# Tuning a minibinder against a Streptomyces carrier domain

The target is a carrier domain-containing protein from Streptomyces, possibly just one domain of it: MTSPVQTVREFILGRNPQLGQVPDDLDLIDSRAINSLAFVEFIFLLEEITGEAIDPEDVNLDDFRTVKAIEARFFEQKAAR

The starting design is a 78-residue minibinder: SKKYEKIIIKLKRKLKKVKRLAKKNGGKNKKIKMLLKLLEEALEEAIEEIEENMDNGPFVYEIVDKIEKFIDKIEQLQ

The predicted pose of the binder on its target:
Amino acid sequence: MTSPVQTVREFILGRNPQLGQVPDDLDLIDSRAINSLAFVEFIFLLEEITGEAIDPEDVNLDDFRTVKAIEARFFEQKAAR
Amino acid sequence: SKKYEKIIIKLKRKLKKVKRLAKKNGGKNKKIKMLLKLLEEALEEAIEEIEENMDNGPFVYEIVDKIEKFIDKIEQLQ
Repeated sequence: MTSPVQTVREFILGRNPQLGQVPDDLDLIDSRAINSLAFVEFIFLLEEITGEAIDPEDVNLDDFRTVKAIEARFFEQKAAR
Repeated sequence: SKKYEKIIIKLKRKLKKVKRLAKKNGGKNKKIKMLLKLLEEALEEAIEEIEENMDNGPFVYEIVDKIEKFIDKIEQLQ
């Protein structure tokens, strides 16, 4: 019974055990918490969580920069659809 | 191990393909250019991890498959 946001945090923590926790506003790209290889994995993880394909055309790095942005893009507003 | 040598060869072939796609795109689609650069870096990082004998178990096979799927999608857009 892990929330989608918690699954994302666990992915990041698994690659960055030194963090202890992942603040919602941590810049994952500038901090190198997600490198290019991990980013490709991360897209696949998000497809699994959401059940929706992420086309290359729709990838915007700013949407993946923080946990807050990820939640807003992929996990919030599903009721509004 | 010798199976990792085959994976490195496969990854280097995919790296060459990504570089060719980037040249073909030539900056026409800025998002595609960014994605191809990301894939290039991801492939270089994967090769480096395997060569340096870092964590390179079954995880590497899954990443190669994911990268290949993404490359195929980009190629279809061109």

The target's site is mostly helical. It mixes hydrophobic side chains, including Leu37, Phe39, Phe44, Pro56 and Val59, with polar Asn35 and Ser36 and acidic Glu41, Glu47 and Glu57. The binder meets it with its second and third helices.

Each mutant is compared with the parent, the best design so far, from which it is made. All structures and outcomes here are computed, and none has been checked by experiment.

## E45P and K69Q

What do a proline in helix 2 and a glutamine in helix 3 do together? Predicted affinity falls. The parent's Glu45 touches the target's Asn35 and hydrogen-bonds to its Leu37 backbone, while binder Lys69 has no regular partner. The mutant cannot be placed reliably. Proline cannot make that bond and tends to disrupt helices, making it the likelier, though unproven, cause.

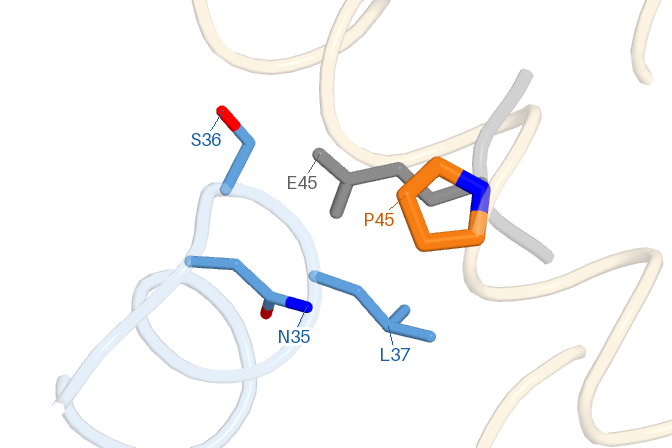
E45P laid onto the parent's pose, with the old side chain gray, the new one orange, and target Asn35, Ser36 and Leu37 blue. Dashes in these pictures mark polar contacts in a single prediction; the description keeps to bonds found in a majority of the models.

## L38I and F59Y

How does the binder respond to L38I with F59Y? It comes out ahead in the prediction, and this mutant becomes the parent. Ile38 rests against the target's Ser36 and Phe39, as leucine did. Tyr59 keeps phenylalanine's contact with target Glu41 and adds a hydrogen bond, while binder Lys73 loses its salt bridge to target Asp55. Either swap could account for the gain.

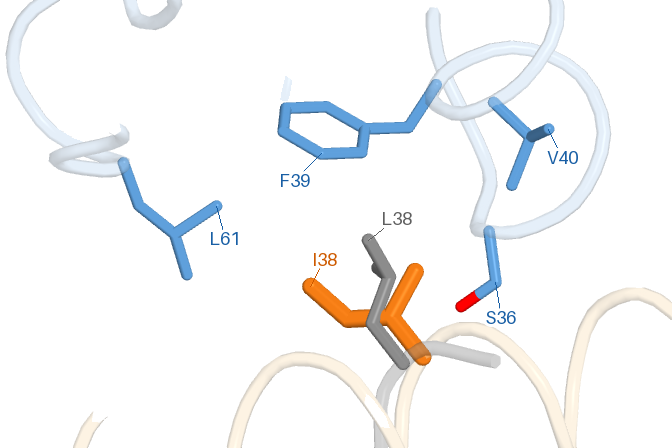
L38I beside target Ser36, Phe39, Val40 and Leu61.

## K37D

Does reversing a charge with K37D matter? Predicted affinity drops, so Lys37 stays. Neither side chain holds a contact with the target, though binder Lys31 loses its bond to the target's Val59 backbone amid other shifts. Aspartate is a poor helix former and adds negative charge near an acidic site, and either property might contribute.

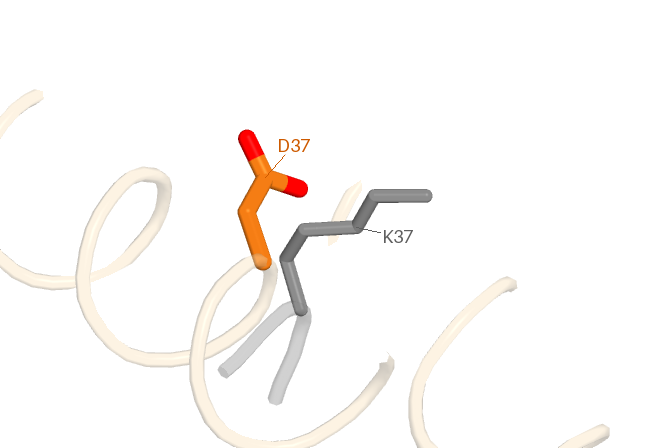
K37D, with no target residue near enough to draw.

## L35M

What if the binder's Leu35 becomes methionine? Predicted affinity holds about level, and leucine is kept. Both side chains lie against the target's Pro56 and Val59. Binder Ile32 and Met34 gain contacts nearby, while Lys31 loses its hydrogen bonds to the target backbone, so gains and losses may cancel.

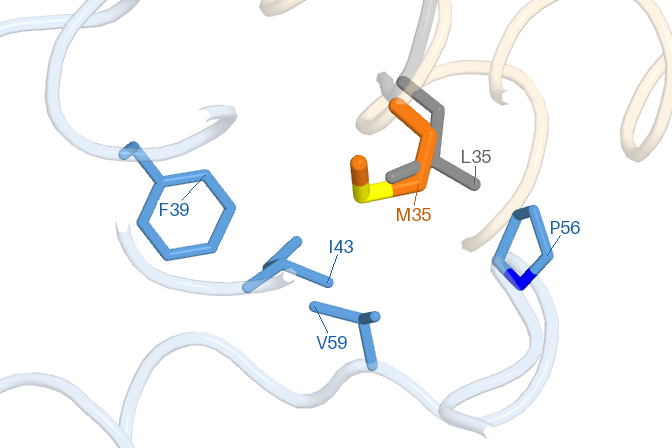
L35M near target Phe39, Ile43, Pro56 and Val59.

## Y59P

And proline in place of the binder's Tyr59? The prediction hardly moves, and the parent keeps tyrosine. Pro59 gives up both the packing and the hydrogen bond with target Glu41. That interaction therefore looks dispensable, which hints that Ile38 mattered more in the earlier pair.

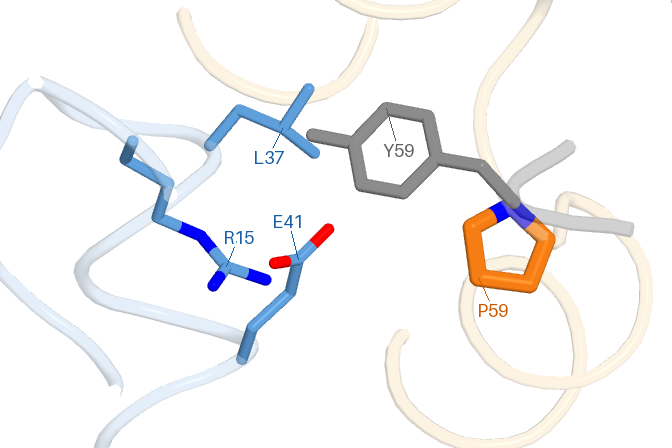
Y59P with target Arg15, Leu37 and Glu41.

## A42S and K73L

What comes of combining A42S with K73L? Predicted affinity falls sharply. The parent's Ala42 nestles against target Ser36 and Leu37, and serine forms hydrogen bonds to their backbone. Leu73 retains lysine's contact with target Pro56 but loses Phe44 and the salt bridge to Glu47. Burying a hydroxyl, removing a charge pair, or both could be costly, and the new hydrogen bonds evidently do not make up for it.

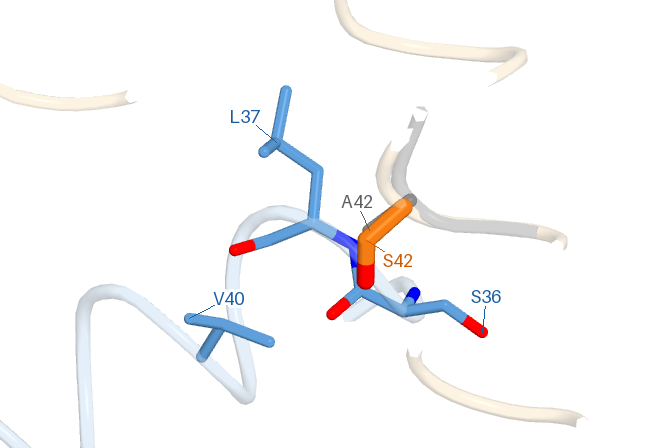
A42S next to target Ser36, Leu37 and Val40.

## L77M

Does methionine at binder position 77 change anything? Predicted affinity is essentially unchanged, so the parent stands. Leu77 touches the target's Pro56 and Glu57, whereas Met77 touches only Glu57. This close to the binder's end, the exact packing may count for little.

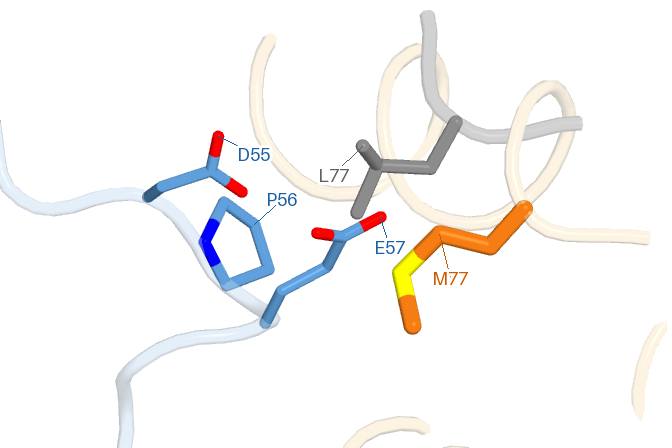
L77M alongside target Asp55, Pro56 and Glu57.

## L77R

What about arginine at the same position? L77R roughly ties with the parent in the prediction and is set aside. Arg77 stays on target Pro56, leaves Glu57 and forms a salt bridge with Asp55. Water competes for charged groups, which may explain why this pairing brings no clear benefit.

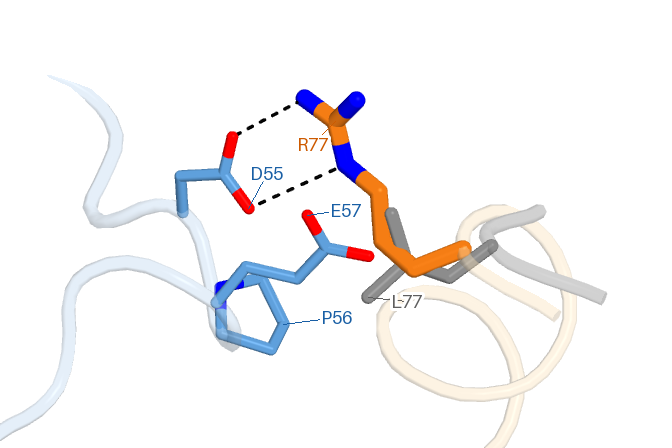
L77R alongside target Asp55, Pro56 and Glu57.

## A42Y

How does tyrosine fare in place of the binder's Ala42? It comes out behind in the prediction. The ring keeps alanine's contact with target Leu37 and reaches Val40 and Glu41, but leaves Ser36. Meanwhile binder Glu45 loses its hold on target Asn35 and Leu37, backbone bond included. The new packing seems to come at a neighbor's expense.

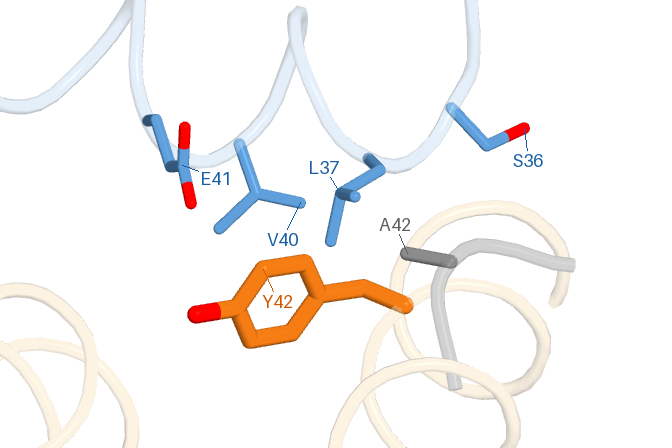
A42Y among target Ser36, Leu37, Val40 and Glu41.

## K31L and L77M

What happens when K31L accompanies L77M? Predicted affinity falls steeply, and no dependable bound arrangement emerges. In the parent, Lys31 hydrogen-bonds to the backbone of target Glu57 and Val59, which a leucine side chain cannot do, and Leu77 meets target Pro56 and Glu57. Since L77M alone was neutral, K31L is the probable cause.

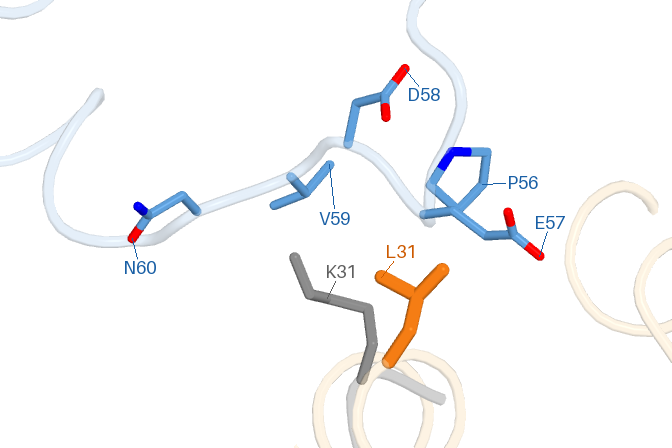
K31L laid onto the parent's pose, near target Pro56, Glu57, Asp58, Val59 and Asn60.

## K31L and K66R

And K31L paired with K66R? This mutant also comes out far behind in the prediction, again without a trustworthy placement. The parent's Lys66 lies against target Glu41 and Phe44. Arginine preserves its charge, so suspicion rests on the shared K31L swap, although K66R is not tested alone.

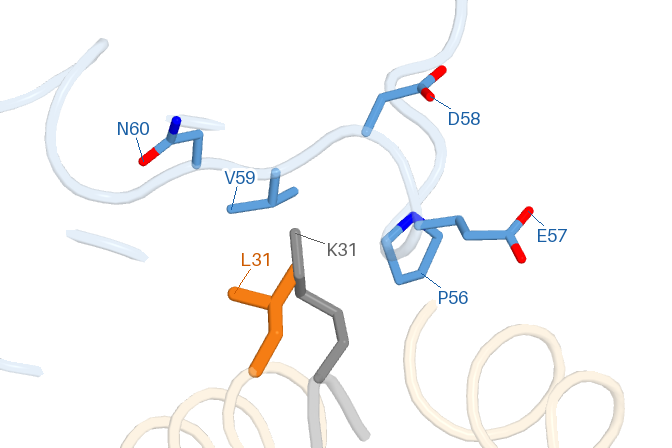
K31L with target Pro56, Glu57, Asp58, Val59 and Asn60.

## A42L

What does leucine do at binder position 42? Predicted affinity plunges. Where alanine sat against target Ser36 and Leu37, the mutant finds no convincing fit. Crowding is plausible, but the larger tyrosine did less harm, so shape probably matters along with size. Alanine stays.

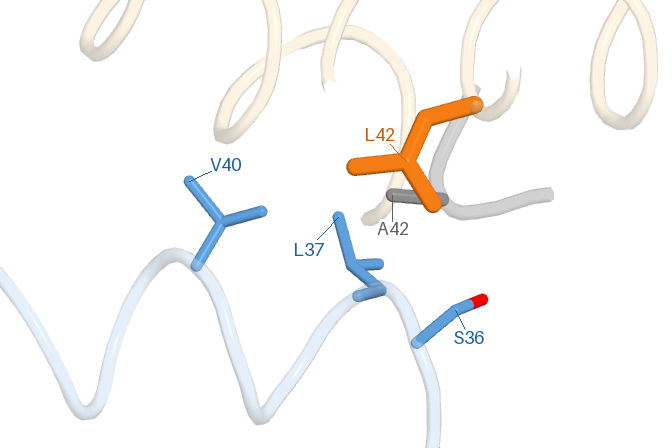
A42L next to target Ser36, Leu37 and Val40.

## I38F

How does an aromatic ring compare with the binder's Ile38? I38F lands far behind in the prediction. Phe38 still touches target Ser36 and Phe39 and also reaches Leu61. However, binder Lys31 loses its bond to target Val59, and binder Glu45 no longer leans on target Leu37. The ring may be too bulky to let its neighbors settle.

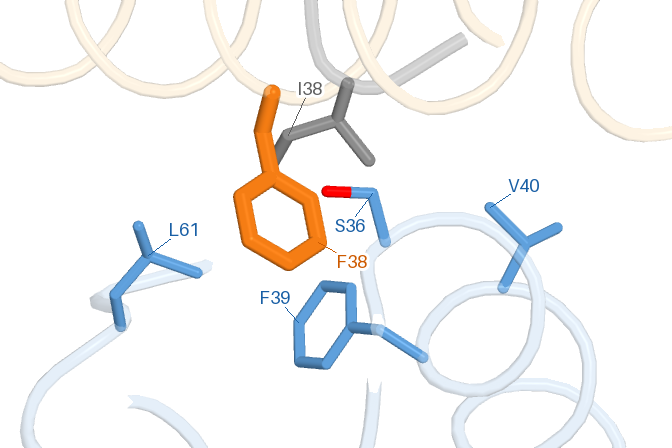
I38F beside target Ser36, Phe39, Val40 and Leu61.

## F70L

What if the binder's Phe70 becomes leucine? Predicted affinity stays about the same, and phenylalanine is retained. Leu70 keeps target Val40 and Phe44 but trades Ile43 for Glu41, and the binder shifts position. Its Lys31 exchanges backbone bonds for a salt bridge with target Glu47, while its Lys30 pairs with target Glu57. These charge pairs may offset what is lost.

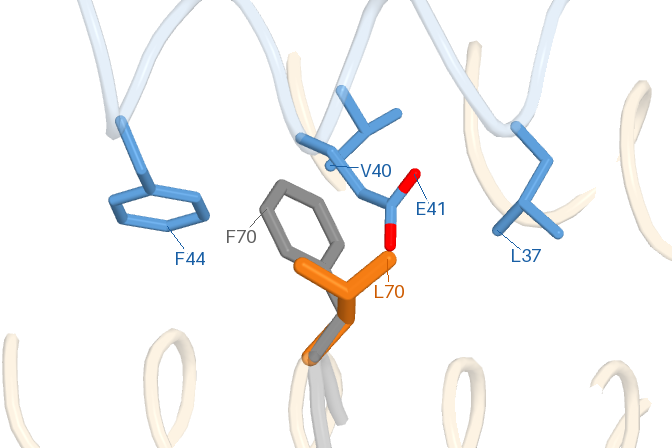
F70L with the parent laid onto the new pose, near target Leu37, Val40, Glu41 and Phe44.

## L43V

Does shortening the binder's Leu43 to valine make a difference? Predicted affinity rises, and L43V joins the parent. Neither residue makes lasting contact with the target. Elsewhere, binder Glu45 moves its packing from target Leu37 to Ser36, and binder Lys73 gains a hydrogen bond to the target's Ile54 backbone. The effect looks indirect, perhaps an adjustment in how the helices sit.

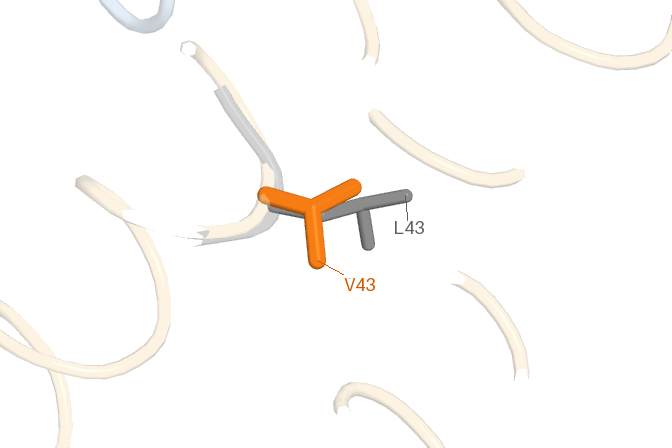
L43V, with no target residue within drawing range.

## V64I and L77M

What do V64I and L77M do together? The mutant comes out ahead in the prediction, and both swaps carry forward. Position 64 has no steady target partner before or after, and Met77 touches target Pro56 and Glu57 as leucine did. Binder Ile67 picks up target Leu37, while binder Leu35 loses target Val59. L77M was neutral in an earlier parent, which points toward V64I, but the contacts do not settle the cause.

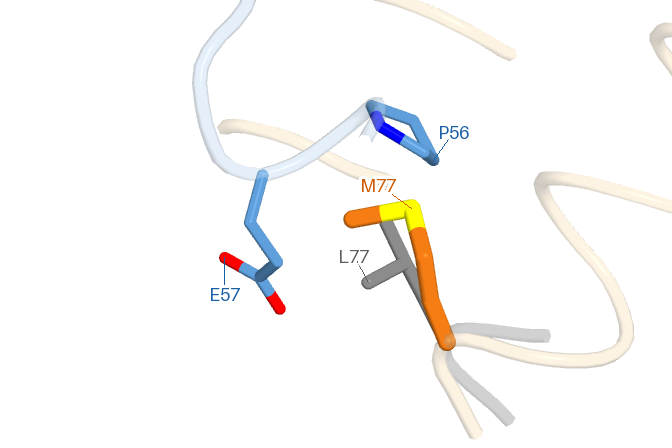
L77M beside target Pro56 and Glu57.

## What this target wants from a binder

The best design carries L38I, L43V, F59Y, V64I and L77M, and comes out far ahead of the start in the prediction: SKKYEKIIIKLKRKLKKVKRLAKKNGGKNKKIKMLLKILEEAVEEAIEEIEENMDNGPYVYEIIDKIEKFIDKIEQMQ

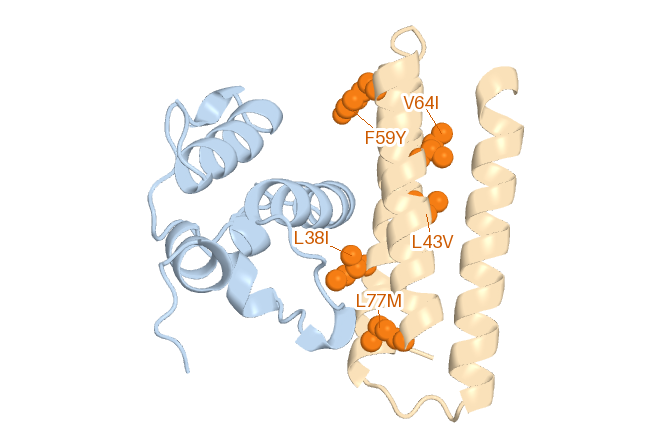
The final complex, with the target pale blue, the binder pale orange, and side chains that differ from the start as orange spheres.

On the binder's helix 2, the predictions favor lysine at 31, facing the target backbone at Glu57 and Val59. Its charge may matter more than its exact bonds, since two neutral mutants lose those bonds but keep the lysine. They also favor an aliphatic residue such as isoleucine at 38 against target Phe39, alanine at 42 against target Ser36 and Leu37, and glutamate at 45 to bond with the backbone there.

On helix 3, the preferred design has a hydrophobic residue at 70 over target Val40 and Phe44, and lysine at 73 beside target Glu47, although that lysine's contribution is never isolated. Binder positions 35, 59 and 77 tolerate the alternatives tried. Positions off the interface deserve attention too, with valine favored at 43 and possibly isoleucine at 64.

The predictions argue against phenylalanine at binder position 38, leucine or tyrosine at 42 and aspartate at 37, and probably against leucine at 31 and proline at 45. Overall, they favor compact side chains around the target's Ser36, with polar neighbors free to reach its backbone.